A nanobody against a bacterial ABM domain-containing protein

The surface this nanobody covered, on a bacterial ABM domain-containing protein, was made of helices and a short loop. It offered a cluster of leucines, a proline and a methionine, along with polar and charged side chains. All structures and outcomes here were predicted computationally, not measured by experiment.

The target sequence was: MFMPDTCCTLVPYFEVPSENLSAFKELGPQFVEKTRNESGCVHYAFSFSGNTAHCREGYVNAEAVLAHLENVGNLLGQALKISKIVRLEVHAPASEIEKLKGPMSSLSPQYFTLEAGIRLSGA

The starting nanobody, numbered sequentially along its chain, was: QWQLVESGGGLVQAGGSLRLSCTASGFTLSIYDVGWYRQTAGNEREWVAFISPDGETYYADSVKGRFTISRDNAKNTVYLQMNSLKPEDTAVYYCATGRDLLSFILGRPDYWGQGTPVTVSS

This is the structural model for those sequences.
């Protein structure tokens, strides 16, 4: 079964100094554990390329994005003591983007409006 | 001159309640996002609660269901009602103002109050 893709995806890029990389990697499982019970989370995984960390994360709507930020907020604060977000993208339907612009404005995300796509049913 | 003044802190037994107030002077609080933070000894400040100008509320996981943030714009004041208090809630509590949820969660509001201490005894 194929449906239009309406996933709200956050695409953060963290730069992590070498001395902090081990500590940052220890936070990854903690983020995953807090996210495990979020009914609005579609996928959530940390990946690394040297000193760059990325989280592949998707949510059913803007409300689920904000609920995630609420849920992991203090943990995210800890992560940003030892790293910085150098780029943040948001990919979502136009109506969902409008809900996120106010709450997320301080990090100046680049917004990408979904125009075409499919979402395949689970394996 | 802009000031945020917290009040209502003190000593309380575990399971008890306190209500903190944050009153602004020199500016109108109603157009700002307002949040509460807390700082335990030897640690950095952590975000606790947030309220937007239109009344949307968000809470840190550790206090959700026990704490309630509210605003009274006629009194230029924001409240934090703290119920079912635990010893781990012992901290200095700060109110702060800013303009978006994410900045509050990340510990980067625009203005800070002086703090009010809360001690929860076991």
């Amino acid at each position: 079964m194929f449906m239009p893709d309406t996933c709200c995806t956050l695409v953060p890029y963290f730069e992590v100094p070498s001395e902090n990389l081990s500590a940052f990697k220890e936070l990854g499982p903690q983020f995953v554990e807090k996210t495990r019970n979020e009914s609005g989370c579609v996928h959530y995984a940390f990946s690394f390329s040297g000193n760059t960390a990325h989280c592949r994360e998707g949510y059913v709507n803007a409300e689920a994005v904000l609920a995630h930020l609420e849920n992991v907020g203090n943990l995210l604060g800890q992560a940003l003591k030892i790293s910085k977000i150098v780029r943040l993208e948001v990919h979502a339907p136009a109506s969902e983007i409008e809900k996120l612009k106010g709450p997320m404005s301080s990090l100046s995300p680049q917004y990408f409006t979904l125009e075409a796509g499919i979402r395949l049913s689970g394996a | 001159q802009w000031q945020l003044v917290e009040s209502g802190g003190g000593l309380v037994q575990a399971g008890g309640s306190l209500r903190l107030s944050c009153t602004a002077s020199g500016f109108t609080l109603s157009i700002y996002d307002v949040g509460w933070y807390r700082q335990t000894a030897g640690n950095e400040r952590e975000w606790v609660a947030f309220i937007s100008p239109d009344g949307e509320t968000y809470y840190a996981d550790s206090v959700k269901g026990r704490f309630t943030i509210s605003r009274d714009n006629a009194k230029n004041t924001v409240y934090l009602q703290m119920n079912s208090l635990k010893p781990e809630d012992t901290a200095v509590y700060y109110c702060a103002t800013g303009r978006d949820l994410l900045s509050f969660i990340l510990g980067r509001p625009d203005y800070w109050g002086q703090g009010t201490p809360v001690t929860v005894s076991s």

The binder's CDR3 laid Leu102, Ile105 and Leu106 against the hydrophobic cluster, while its CDR2 and framework gathered around target Glu70. Each step made replacements in the template, meaning the best design so far.

The first step combined Y58F, D100N and L102R, and was strongly disfavored by the calculation. No reliable pose emerged. In the template, binder Tyr58 lay against target Leu66 and Glu70, Asp100 hydrogen-bonded to target Ser106, and Leu102 nestled among target Leu69, Met104 and Leu107. A charged arginine in that greasy site was a plausible cause.

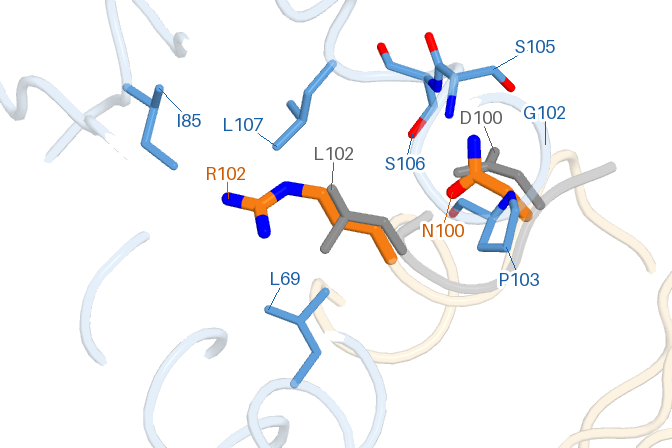
D100N and L102R on the template's pose, with old side chains gray, new ones orange, and target residues, including Leu69 and Ser106, blue. In every panel, a dashed line is a polar contact in that particular model; a bond that most other predictions lack is treated as absent in the text.

With D100W and I105Y, the design ranked far lower and could not be placed with confidence. Tryptophan could not reproduce the aspartate's hydrogen bonding, and tyrosine may have been too large where binder Ile105 had met target Leu69 and Gly73.

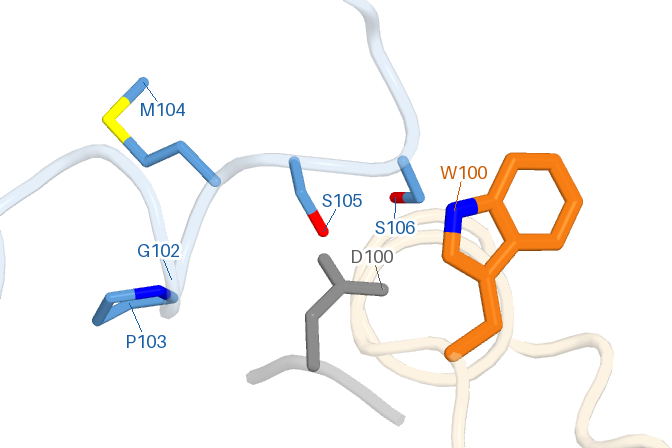
D100W on the template's pose, beside target Pro103 and Ser106.

Next came Y58N, I105L and L106W, predicted to impair binding severely. Binder Leu106 had fitted against target Leu76, Leu80 and Leu107. Tryptophan may have crowded them while asparagine gave up the aromatic packing at 58, but there was no dependable structure to check.

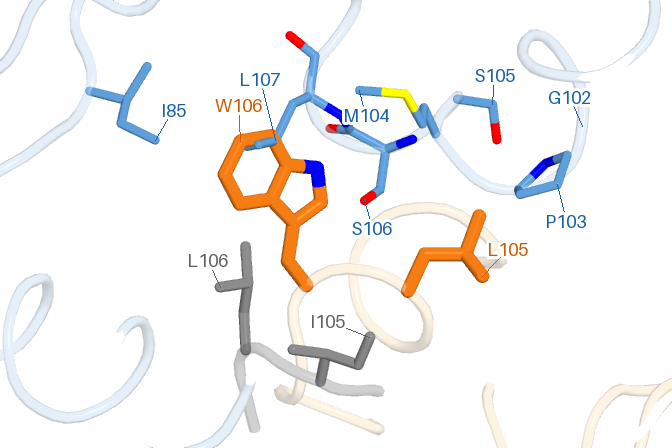
L106W and I105L on the template's pose, with target Pro103, Met104 and Leu107.

The pair L102V and I105V ranked lower. Binder Val102 kept the backbone hydrogen bond to target Pro103, and Val105 now touched target Glu70, but neither reached target Leu69. Hydrogen bonds from binder Trp47 and Tyr59 also disappeared. Valine, one carbon smaller, seemed to leave the patch underfilled.

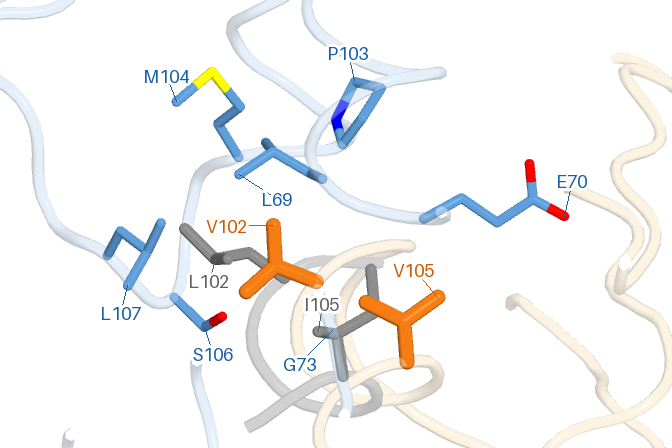
L102V and I105V near target Leu69, Glu70 and Met104.

L101M with L106F was heavily disfavored, leaving the pose uncertain. Binder Leu101 had held target Pro103 through both packing and a backbone hydrogen bond. A flexible methionine there, or a rigid ring among the target leucines at binder position 106, could have spoiled the fit.

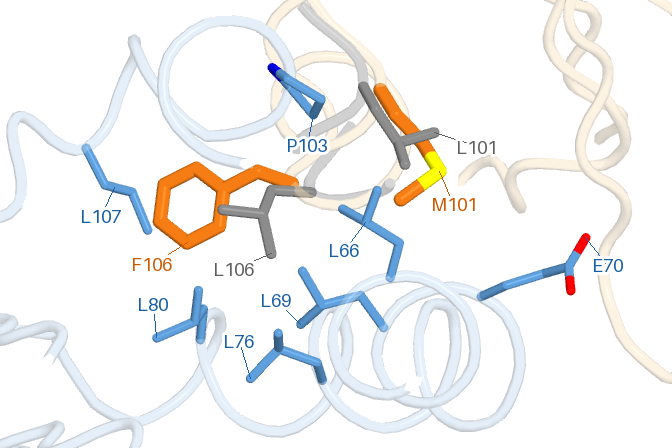
L106F and L101M on the template's pose, with target Leu76, Leu80 and Pro103.

The step carrying Y59R, D100V and L102W ranked far below the template, without a trustworthy pose. Binder Tyr59 had bonded to target Glu70 through its backbone, which arginine could in principle preserve. Losing the polar group at 100 and putting a bulky ring at 102 looked like the likelier problems.

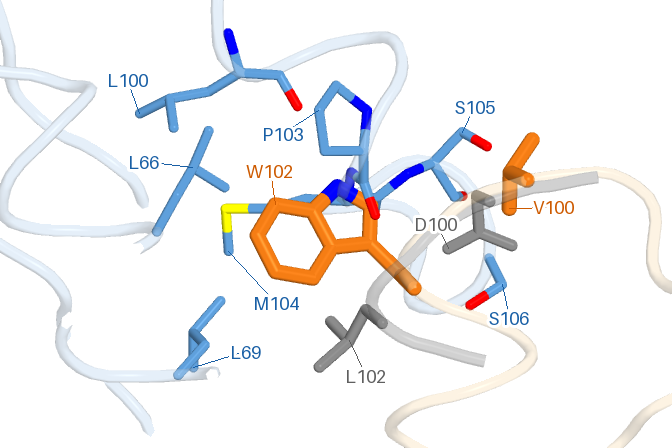
L102W and D100V on the template's pose, near target Leu69, Met104 and Ser106.

For S103N and I105N, the calculation predicted greatly impaired binding and settled on no clear pose. Binder Ser103 had only grazed target Ser106, so suspicion fell more on position 105, where a polar amide replaced hydrocarbon against target Leu69.

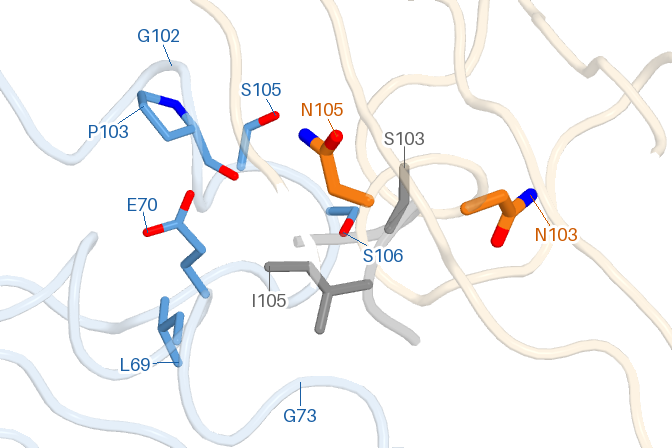
I105N and S103N on the template's pose, with target Leu69, Gly73 and Ser106.

D33G in CDR1 and D54G in CDR2 were strongly favored, and this design became the template. Neither position had a steady target contact before or after. Elsewhere, binder Trp47 gained packing against target Gly73 and Asn74, and binder Asp100 gained a hydrogen bond to target Ser105. Removing two negative charges, or loosening the loops, may have helped the binder settle, though the two replacements were never separated.

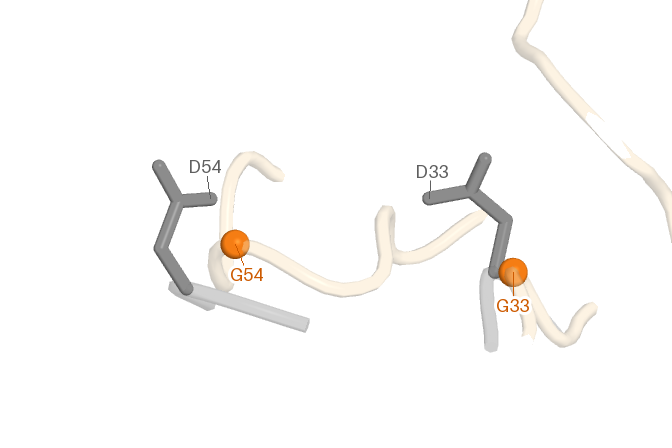
D33G and D54G, with no target residue close enough to draw.

G98V and P109A, both in CDR3, ranked lower than this new template. These positions also stayed out of steady contact. Yet binder Glu44 lost its packing with target Lys81, and binder Trp47 and Ser103 traded backbone hydrogen bonds for side-chain ones, perhaps because the loop changed shape.

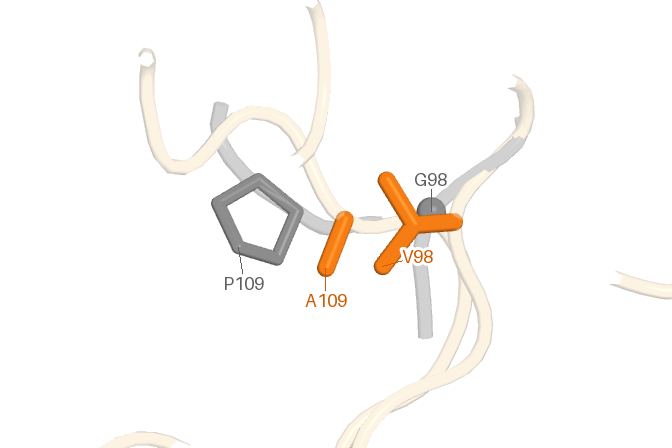
G98V and P109A, with no target residue within drawing range.

The combination of L102I, L106I and P109A was predicted to improve binding, and all three were carried forward. Binder Ile102 kept the leucine's contacts and added target Ser106. Binder Ile106 kept target Leu76 and Leu80 and exchanged Leu107 for Gly77. On the binder, Ala109 made no lasting contact, and Ser103 lost a backbone hydrogen bond. Different branching at the same size may have suited the patch, but no single replacement could be credited.

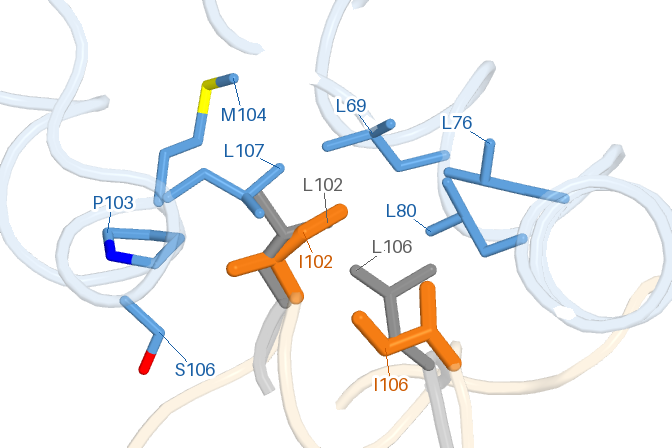
L102I and L106I among target Leu69, Leu76, Leu80 and Ser106.

G33S, I106L and G107R together were disfavored. Binder Ser33 stayed off the interface, and the restored Leu106 touched only target Leu76. Where glycine had made no steady contact, binder Arg107 hydrogen-bonded to target Asn74, but binder Trp47 lost its hold on that same residue. The new bond apparently did not repay the losses.

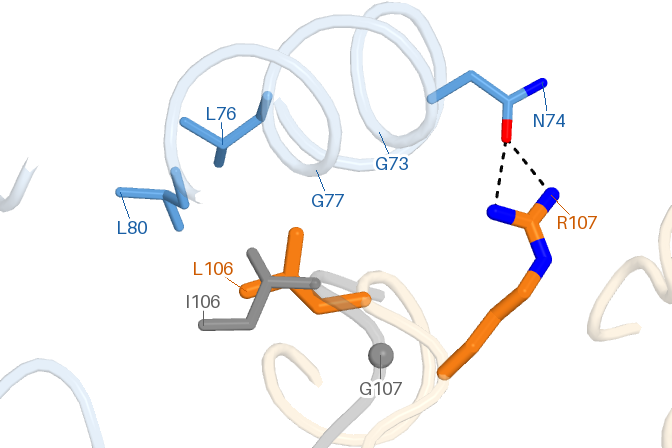
I106L and G107R beside target Asn74 and Leu76.

A design with S103Y and I105L ranked much lower. Binder Tyr103 rested on target Ser106, which serine had merely brushed. However, binder Leu105 kept target Leu69 without Gly73, binder Asp100 lost its bond to the backbone of target Ser105, and binder Ile106 left target Gly77. The added bulk or altered branching may have displaced CDR3.

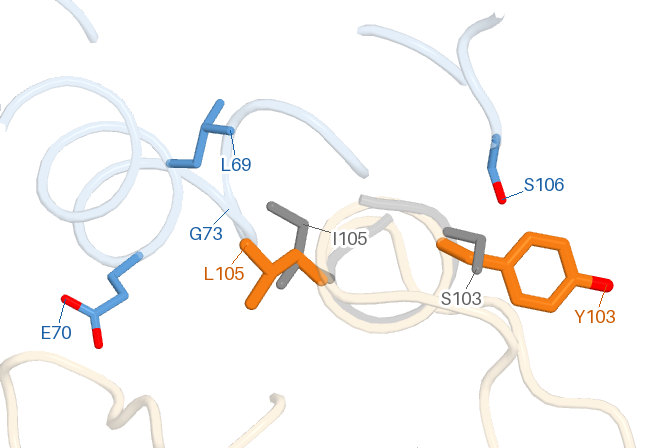
I105L and S103Y with target Leu69, Gly73 and Ser106.

E56S with G98V was predicted to impair binding. Neither site engaged the target before or after. Despite new CDR3 contacts, the binder's Glu44 lost packing with target Lys81, and its Trp47 let go of target Asn74. Similar losses had accompanied G98V earlier, suggesting, without proving, that glycine mattered at 98.

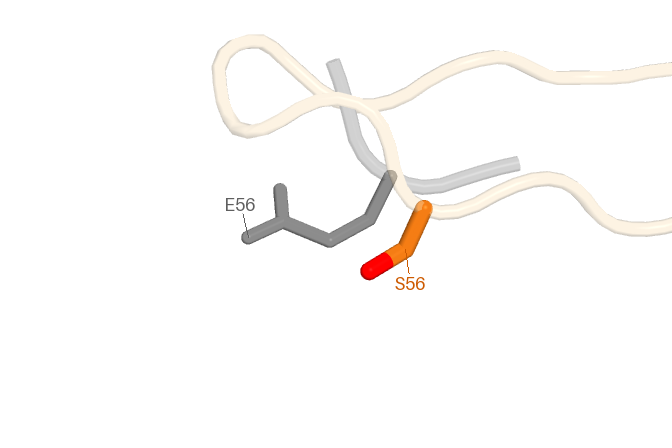
E56S, with no target residue near enough to show.

Introducing D100I and I102V sent the design far down the ranking, with no credible pose. Binder Asp100 had bonded to both backbone and side chain of target Ser105 and Ser106, which an isoleucine side chain could not do. Valine at 102 probably weakened the packing as well.

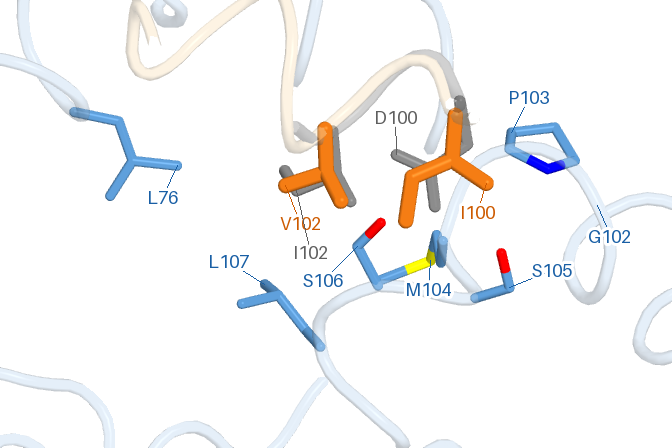
D100I and I102V on the template's pose, near target Ser105, Ser106 and Leu107.

Y58H, S103Q and I106H were sharply disfavored, and the binder's placement was unresolved. A polar histidine probably suited target Leu76 and Leu80 less well than binder Ile106 had, although the smaller ring at 58 or the longer side chain at 103 could have contributed.

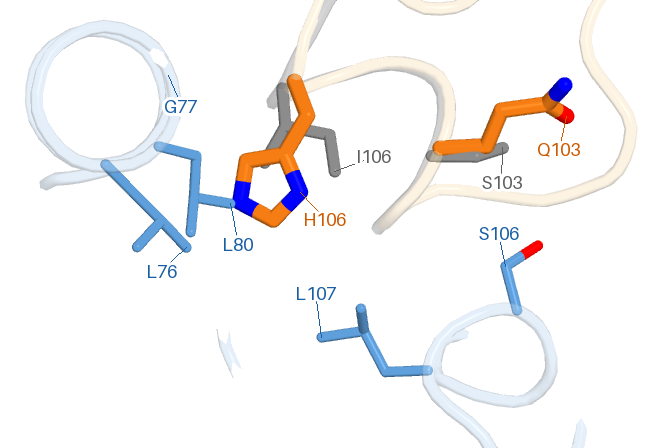
I106H and S103Q on the template's pose, with target Leu76, Leu80 and Ser106.

The best design overall carried D33G, D54G, L102I, L106I and P109A. It ranked far higher than the start, and its interface was predicted with confidence.

Its sequence was: QWQLVESGGGLVQAGGSLRLSCTASGFTLSIYGVGWYRQTAGNEREWVAFISPGGETYYADSVKGRFTISRDNAKNTVYLQMNSLKPEDTAVYYCATGRDLISFIIGRADYWGQGTPVTVSS

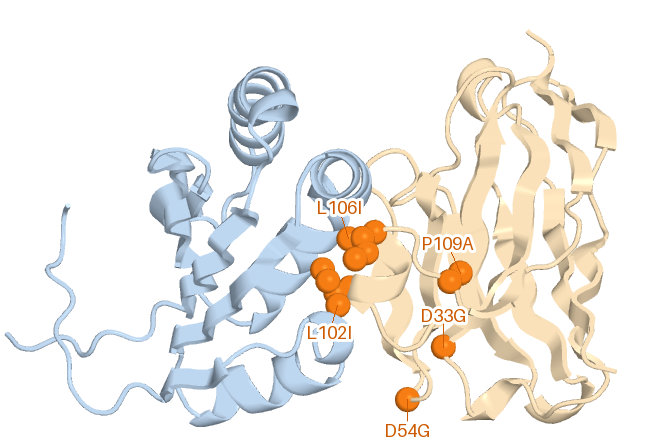
The final complex, with the target pale blue, the binder pale orange, and side chains that differ from the start as orange spheres.

What the predictions favored against this target was a CDR3 with medium-sized aliphatic side chains: isoleucines at 102, 105 and 106 to cover target Leu69, Leu76, Leu80, Met104 and Leu107. Beside them, the binder's backbone at 101 and 102 bonded to target Pro103, and its Asp100 engaged target Ser105 and Ser106. The rest of the interface relied on the binder's aromatic Trp47 and Tyr58, and on salt bridges from its Glu44, Asp61 and Lys64 to target Lys81, Lys34 and Glu70, respectively. Away from the interface, the calculation preferred the glycine pair at 33 and 54, and designs that kept Gly98.

The replacements to avoid, judged always in combinations, were those that removed binder Asp100, enlarged its Ser103, or put aromatic, polar, charged or smaller side chains at the three isoleucine positions.